# Antibody replacements against a bacterial cupin type-2 domain-containing protein

Target sequence: MRNEAMQPKNVHALTAKIVRGSDSYVAEQGSVYRSGVSAESVGSSMLWLGTISLPAGRRTSAHRHRGHETALLMTAGKEIEIWSGAALERCETVLPGDYLFIPAGVPHVAVNRSTENAEFLGARNDPAANESVVLMPELDEIVP

Starting Fv, heavy chain (HC) and light chain (LC) each numbered sequentially: VH: EVQLVESGGGLVQPGGSLRLSCAASGYDFDYSISHWVRQAPGKGLEWVGYNIQLRGKTNYNEKFKGRFTISSDKSKNTAYLQMNSLRAEDTAVYYCSRFDLETLEFYWGQGTLVTVSS VL: DIQMTQSPSSLSASVGDRVTITCRASQAIGKYLAWYQQKPGKAPKLLIYSADYLQTGVPSRFSGSGSGTDFTLTISSLQPEDFATYYCQEAYPGRYTFGQGTKVEIK

Predicted starting complex, target first:
Amino acid sequence: MRNEAMQPKNVHALTAKIVRGSDSYVAEQGSVYRSGVSAESVGSSMLWLGTISLPAGRRTSAHRHRGHETALLMTAGKEIEIWSGAALERCETVLPGDYLFIPAGVPHVAVNRSTENAEFLGARNDPAANESVVLMPELDEIVP
Amino acid sequence: EVQLVESGGGLVQPGGSLRLSCAASGYDFDYSISHWVRQAPGKGLEWVGYNIQLRGKTNYNEKFKGRFTISSDKSKNTAYLQMNSLRAEDTAVYYCSRFDLETLEFYWGQGTLVTVSS
Amino acid sequence: DIQMTQSPSSLSASVGDRVTITCRASQAIGKYLAWYQQKPGKAPKLLIYSADYLQTGVPSRFSGSGSGTDFTLTISSLQPEDFATYYCQEAYPGRYTFGQGTKVEIK
């Protein structure tokens, strides 16, 4: 058995990485994102995990995602409406503690009509910090 | 093969009316957005308005509001532009487009010429 | 009202050239921006939507960029079939204003 000191070994175990104090930004669809785990922060190849805030009285643009799925847990706030479907034909209420799944390609709008910020923990199978969105301006005019 | 065919253009006197049709063949749309865009001879493109089929939502360029009405009829697979109180400056080629909200495919017609003159 | 200003109004270029067309919105429109190509006597053809997404069937030599007020359409290597007029359009809820167009001509 050879001594490790005698032969250099390129043995580097990947380690867990901690992200502390990430900056926020306004996403293309209008909510406020704070990336935690991303390609840019930790070298993630498949996953994004972060927090999303929809301010009191605000809504997102109508939009869809071409290739990624989004999973959300509402962690704080009063409630939001989620409008979804090809022509935004479905509207449902999301409360703190609820899980929300948004399939790739599905048009959607989140609306916070309350006086409190709505907060979410979000994950997607696209590791980029900045989410790519396809805007759907005609559908924006469906949501009151 | 999906095709959109505009029809109903032609010569009309000032103050007259025309209804343009945009009939689709080769595919029946369930949900679609129909836009109308016009282009005066030698000029650029100008948005007229849209209609969202089966939702009843319509929006217009303010310039045309009150004179033009956009609608669609799923049973005939056709979008319409009703133009009233026509003026010489409405002379243009009128194009329709349809965006299928289910397949995310976008289609244009060939255009139909409207000439408003006395 | 919003104004969409394209630059240049026209340009002459040779096959193989890199072509850049700019579009400026008079107020911020996020990424609510589309690019169209139009050949004489033909309907406009959508190239780019949401500022930088390539429409299905459009060659990869076309690309879009920008956000806010300043947008760019780039053709990385001009082909004979690319000689046309190009329009930007704000595709903002309630507003769908076209720019004045940029004519790309053979040198």
């Amino acid at each position: 058995m050879r001594n490790e000191a005698m032969q250099p070994k390129n043995v580097h175990a990947l380690t867990a990485k901690i992200v502390r104090g990430s900056d926020s930004y306004v996403a293309e669809q209008g909510s406020v994102y704070r990336s935690g785990v991303s390609a840019e922060s930790v070298g993630s190849s498949m996953l994004w995990l972060g927090t999303i805030s929809l301010p009191a009285g605000r809504r997102t643009s109508a939009h869809r995602h071409r290739g990624h799925e989004t999973a959300l847990l509402m962690t704080a706030g009063k409630e939001i409406e989620i409008w979804s479907g090809a022509a935004l034909e479905r509207c449902e209420t999301v409360l703190p503690g609820d899980y929300l799944f948004i399939p790739a390609g599905v048009p959607h709008v989140a609306v916070n009509r309350s006086t409190e910020n709505a907060e979410f923990l979000g994950a997607r199978n696209d590791p980029a910090a900045n989410e790519s969105v396809v805007l759907m301006p005609e559908l924006d005019e469906i949501v009151p | 093969e999906v095709q959109l065919v505009e029809s109903g253009g032609g010569l009309v006197q000032p103050g007259g009316s025309l209804r343009l049709s945009c009939a689709a063949s080769g595919y029946d749309f369930d949900y679609s957005i129909s836009h109308w865009v016009r282009q005066a001879p030698g000029k650029g493109l100008e948005w007229v308005g849209y209609n969202i089929q089966l939702r009843g939502k319509t929006n217009y360029n303010e310039k045309f509001k009150g004179r033009f009405t956009i609608s669609s009829d799923k049973s005939k697979n056709t979008a319409y532009l009703q133009m009233n109180s026509l003026r010489a400056e409405d002379t243009a080629v009128y194009y329709c487009s349809r965006f299928d909200l289910e397949t995310l495919e976008f289609y244009w017609g060939q255009g139909t010429l409207v000439t408003v003159s006395s | 009202d919003i104004q969409m200003t394209q630059s240049p109004s026209s340009l002459s270029a040779s096959v193989g050239d890199r072509v850049t067309i700019t579009c400026r919105a008079s107020q911020a429109i996020g990424k609510y921006l589309a690019w169209y190509q139009q050949k004489p006597g033909k309907a406009p053809k959508l190239l780019i939507y949401s500022a930088d997404y390539l429409q299905t069937g459009v060659p990869s030599r076309f690309s879009g960029s920008g956000s806010g007020t300043d947008f760019t359409l780039t053709i990385s290597s001009l082909q004979p079939e690319d000689f046309a007029t190009y329009y930007c359009q704000e595709a903002y809820p309630g507003r769908y204003t076209f720019g004045q167009g940029t004519k790309v001509e053979i040198k």

All structures and binding effects here are computed predictions, not measurements.

## HC K57H, LC Y96F

HC Lys57 rests against target Glu141; LC Tyr96 touches target Pro137 and Glu138, hydrogen-bonding to the latter's backbone. What do histidine and phenylalanine do here?

Result: The modelled interface improves, and this design becomes the parent. His57 adds a hydrogen bond to Glu141, while Phe96 keeps the packing, suggesting the hydroxyl is dispensable.

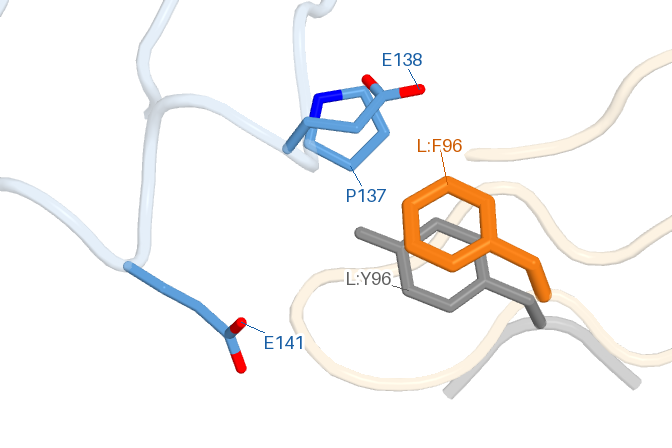
LC Y96F near target Pro137, Glu138 and Glu141, with the old side chain gray, the new orange and target residues blue. Only one of the repeated predictions is pictured each time, with dashes for its possible hydrogen bonds; a bond that most other predictions lack is treated as absent in the text.

## HC I33L, LC S50T

HC Ile33 contacts target Glu138, and LC Ser50 hydrogen-bonds to target Leu135's backbone. How do close chemical relatives fare?

Result: They are far inferior by the score, giving no reliable pose. Shifted or added branching may crowd either site.

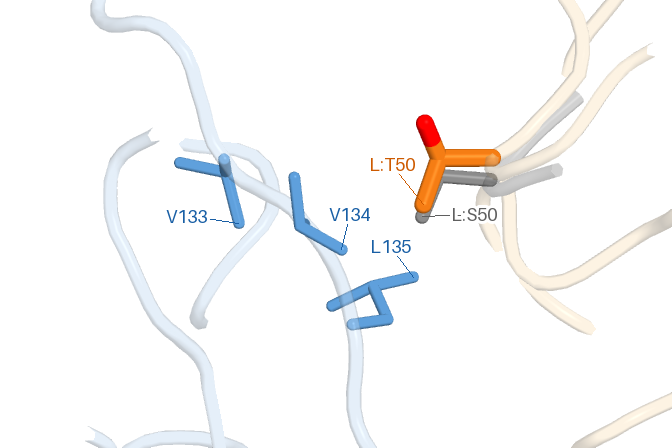
LC S50T overlaid on the parent's pose, near target Val133, Val134 and Leu135.

## HC I33V, HC F99L, LC P93K

HC Ile33 contacts target Glu138, HC Phe99 grazes target Arg64 and Met136, and LC Pro93 lies against target Pro137 and Asp140. What follows from replacing all three?

Result: The design is predicted to bind better and becomes the parent. Val33 keeps its contact, while Leu99 only brushes Glu138 and Lys93 Glu141. HC His57 loses its hydrogen bond, but HC Leu101's backbone gains one to Arg64 and HC Leu104 reaches Met136. Smaller side chains may let CDR-H3 settle closer.

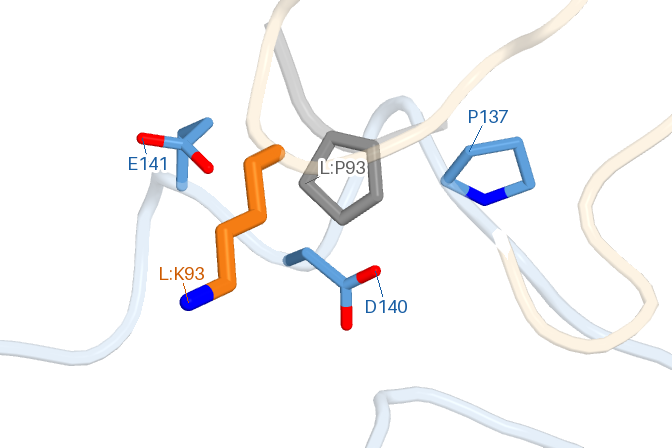
LC P93K near target Pro137, Asp140 and Glu141.

## HC H57K, HC L99F

HC His57 touches target Glu141 and Ile142; HC Leu99 skims target Glu138. What if both revert?

Result: The modelled interface deteriorates sharply. Lys57 touches only Glu141. Phe99 meets target Met136, while HC Leu104 loses that contact and HC Leu101 its bond to target Arg64. The ring may displace the loop, though Lys57 could also contribute.

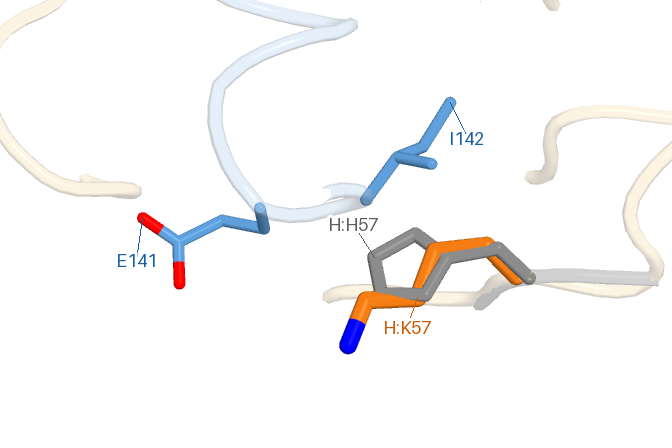
HC H57K near target Glu141 and Ile142.

## HC I52L, HC E102I

HC Ile52 contacts target Glu138, and HC Glu102's backbone hydrogen-bonds to target Arg64. How does this pair compare?

Result: It is predicted to be tolerated, scoring about level, and the parent stays. Leu52 touches target Ile142 instead. Ile102 keeps the bond, which needs no acidic side chain.

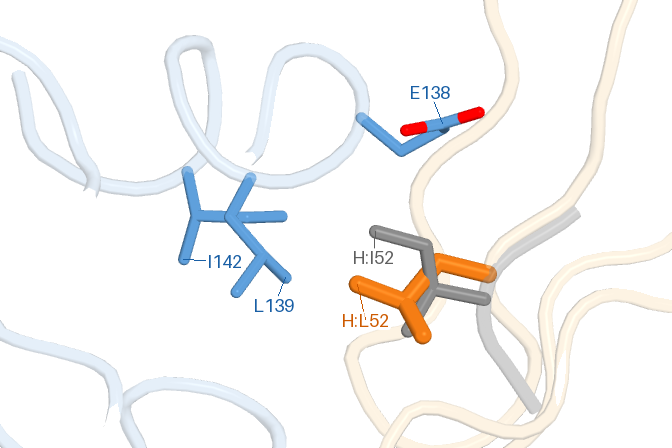
HC I52L near target Glu138, Leu139 and Ile142.

## HC L101Y, LC F96W

HC Leu101 nestles against target Ala86, Ala87 and Leu139, its backbone bonded to target Arg64. LC Phe96 covers target Pro137 and Glu138. What does added bulk do?

Result: It is predicted to be very damaging, and no dependable pose emerges. Either ring may overfill its site.

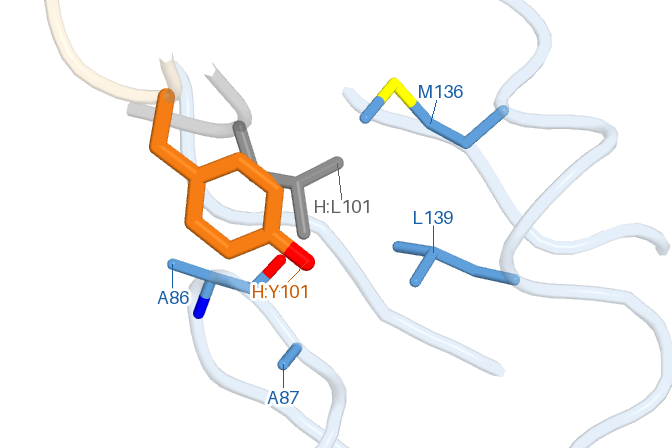
HC L101Y overlaid on the parent's pose, near target Ala86, Ala87 and Leu139.

## HC L101F, HC L104P, LC G94E

HC Leu101 holds those same contacts, HC Leu104 touches target Arg64 and Met136, and LC Gly94 grazes target Glu141. How does the trio fare?

Result: Predicted binding is far worse, with the pose uncertain. Phenylalanine may fit poorly, proline may distort CDR-H3, or glutamate may repel Glu141.

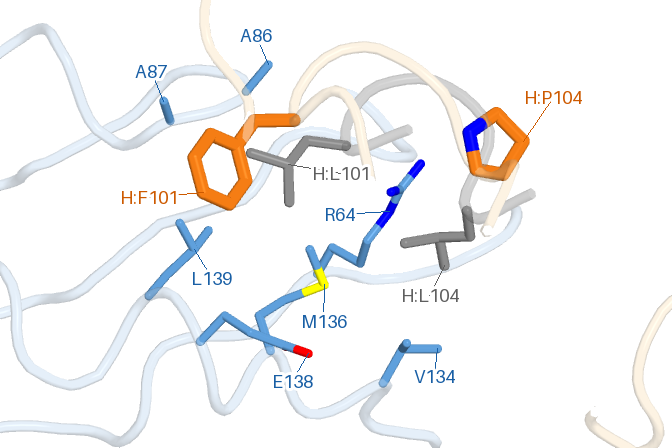
HC L101F and L104P overlaid on the parent's pose, near target Arg64, Met136 and Leu139.

## HC Y50P, HC L54Y

HC Tyr50 lies against target Glu138 and hydrogen-bonds to its backbone; HC Leu54 brushes target Ala87. What happens with proline and tyrosine?

Result: The pair is predicted to impair binding severely, leaving no trustworthy pose. Proline lacks Tyr50's ring face and hydroxyl, a plausible cause, though Tyr54 may also matter.

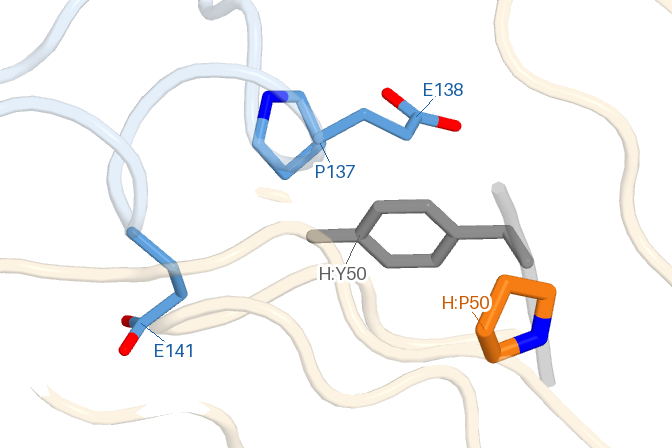
HC Y50P overlaid on the parent's pose, near target Pro137, Glu138 and Glu141.

## HC V33G, LC Y32W

HC Val33 touches target Glu138. LC Tyr32 hydrogen-bonds to target Ser61 and Asp140 and leans on target Leu135 and Pro137. What comes of shrinking one and enlarging the other?

Result: The design is far inferior by the score and cannot be placed reliably. Glycine may leave a gap, and tryptophan lacks the hydroxyl that probably makes those bonds.

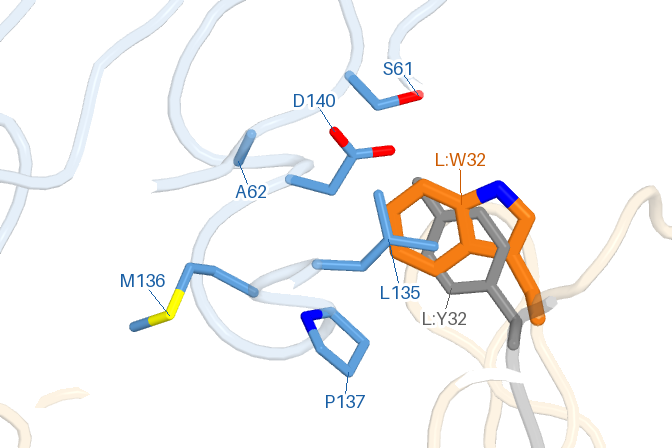
LC Y32W near target Ser61, Leu135, Pro137 and Asp140.

## LC K31H, LC S50W

LC Lys31 contacts target Glu28, and LC Ser50 bonds to target Leu135's backbone. What is the effect of rings here?

Result: The modelled interface deteriorates greatly, with no credible pose. Tryptophan may be too large so near the target backbone, and histidine gives up most of the positive charge beside Glu28.

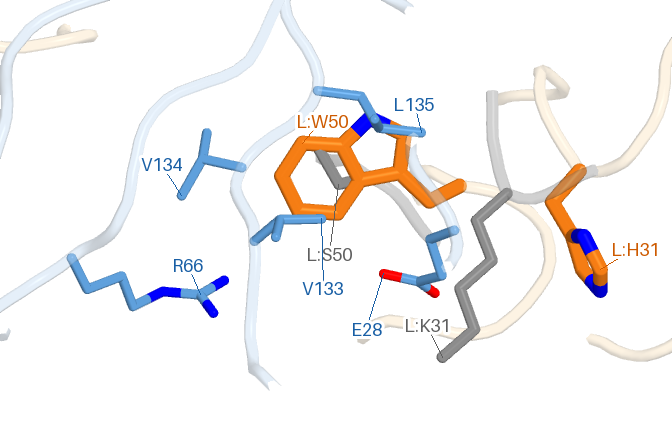
LC S50W and K31H near target Glu28, Val134 and Leu135.

## HC E102I, LC A91S, LC R95T

HC Glu102's backbone bonds to target Arg64, LC Ala91 touches target Pro137, and LC Arg95 makes no lasting contact. What does this step change?

Result: Predicted binding is about the same, so the parent stays. Ile102 and Ser91 keep those contacts, and Thr95 remains uninvolved, which probably explains the tolerance.

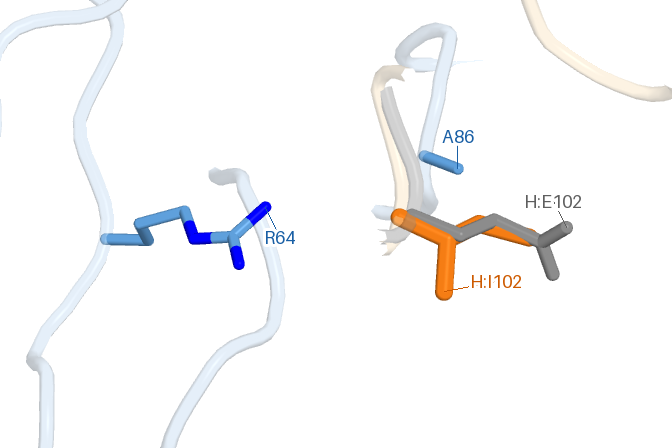
HC E102I near target Arg64 and Ala86.

## HC L54Y, HC L101N

HC Leu54 skims target Ala87, while HC Leu101 meets target Ala86, Ala87 and Leu139. How do more polar side chains compare?

Result: They are predicted to bind much worse, and no convincing pose forms. Asparagine may suit this nonpolar patch poorly, but Tyr54 also featured in an earlier large drop.

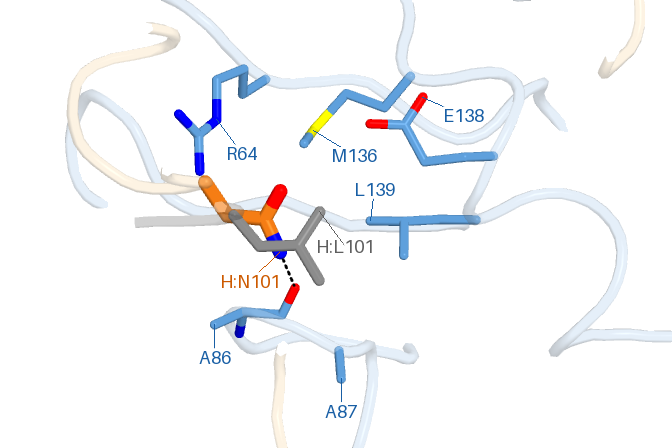
HC L101N overlaid on the parent's pose, near target Ala86, Ala87 and Leu139.

## HC V33I, HC R55Y

HC Val33 contacts target Glu138. HC Arg55 hydrogen-bonds to the backbone of target Ala87 and Leu88 and touches target Ile142. What do isoleucine and tyrosine bring?

Result: The design is inferior by the score. Both keep their contacts, and Tyr55 adds a bond to target Glu89's backbone. However, HC Leu101 loses its bond to target Arg64 and HC Leu104 leaves target Met136, which may outweigh that gain.

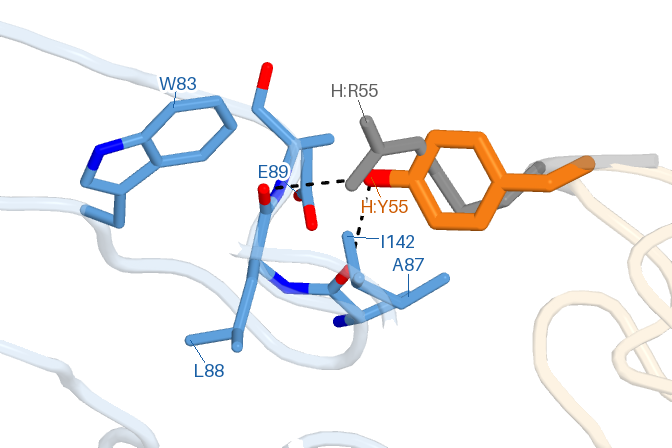
HC R55Y near target Ala87, Leu88, Glu89 and Ile142.

## HC I52L, HC R55Y, LC K93G

HC Ile52 touches target Glu138, HC Arg55 bonds to the backbone of target Ala87 and Leu88, and LC Lys93 grazes target Glu141. How does this combination fare?

Result: It is predicted to be highly damaging, with no reliable pose. Leu52 was tolerated earlier, so losing positive charges near an acidic surface, or loosening CDR-L3, seems a likelier cause.

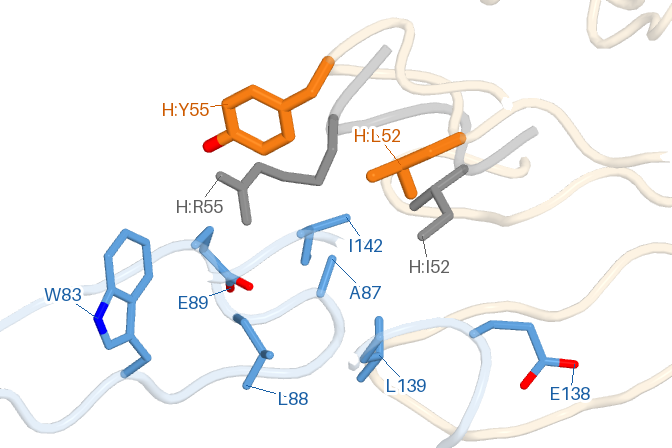
HC R55Y and I52L overlaid on the parent's pose, near target Ala87, Leu88, Glu138 and Ile142.

## What does this target want from a binder?

The best design comes from the third step and carries HC I33V, K57H and F99L with LC P93K and Y96F. It is predicted to bind far better than the start, with moderate confidence in its interface.

Final sequence: VH: EVQLVESGGGLVQPGGSLRLSCAASGYDFDYSVSHWVRQAPGKGLEWVGYNIQLRGHTNYNEKFKGRFTISSDKSKNTAYLQMNSLRAEDTAVYYCSRLDLETLEFYWGQGTLVTVSS VL: DIQMTQSPSSLSASVGDRVTITCRASQAIGKYLAWYQQKPGKAPKLLIYSADYLQTGVPSRFSGSGSGTDFTLTISSLQPEDFATYYCQEAYKGRFTFGQGTKVEIK

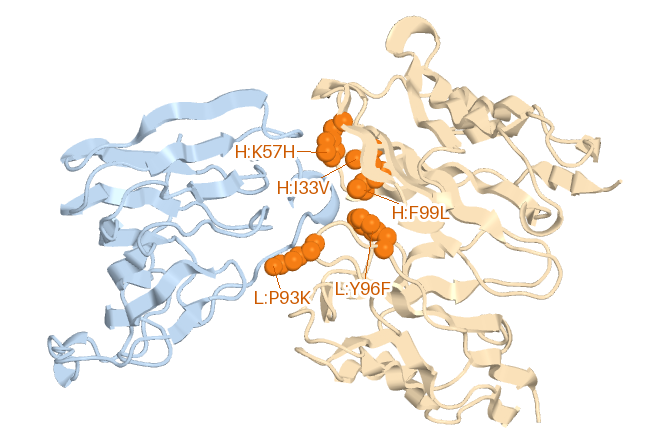
The final complex, target pale blue and binder pale orange, with side chains changed from the start as orange spheres.

Replacements always came in groups, so individual preferences are inferences. The predictions favor surrounding target Pro137 and Glu138 with compact HC Val33, hydrogen-bonding HC His35 and Tyr50, and aromatic LC Tyr32 and Phe96. Target backbone is met by small LC Ser50, LC Tyr53 and HC Arg55, while HC His57 covers target Glu141 and Ile142. In CDR-H3, leucines at HC 99, 101 and 104 appear to suit the surface around target Arg64, Met136 and Leu139.

HC 52 and 102 and LC 91 and 95 tolerate the replacements tried. The predictions disfavor combinations with aromatic or polar residues at HC 101, extra bulk at LC 32, 50 or 96, proline at HC 50 or 104, or tyrosine at HC 54 or 55.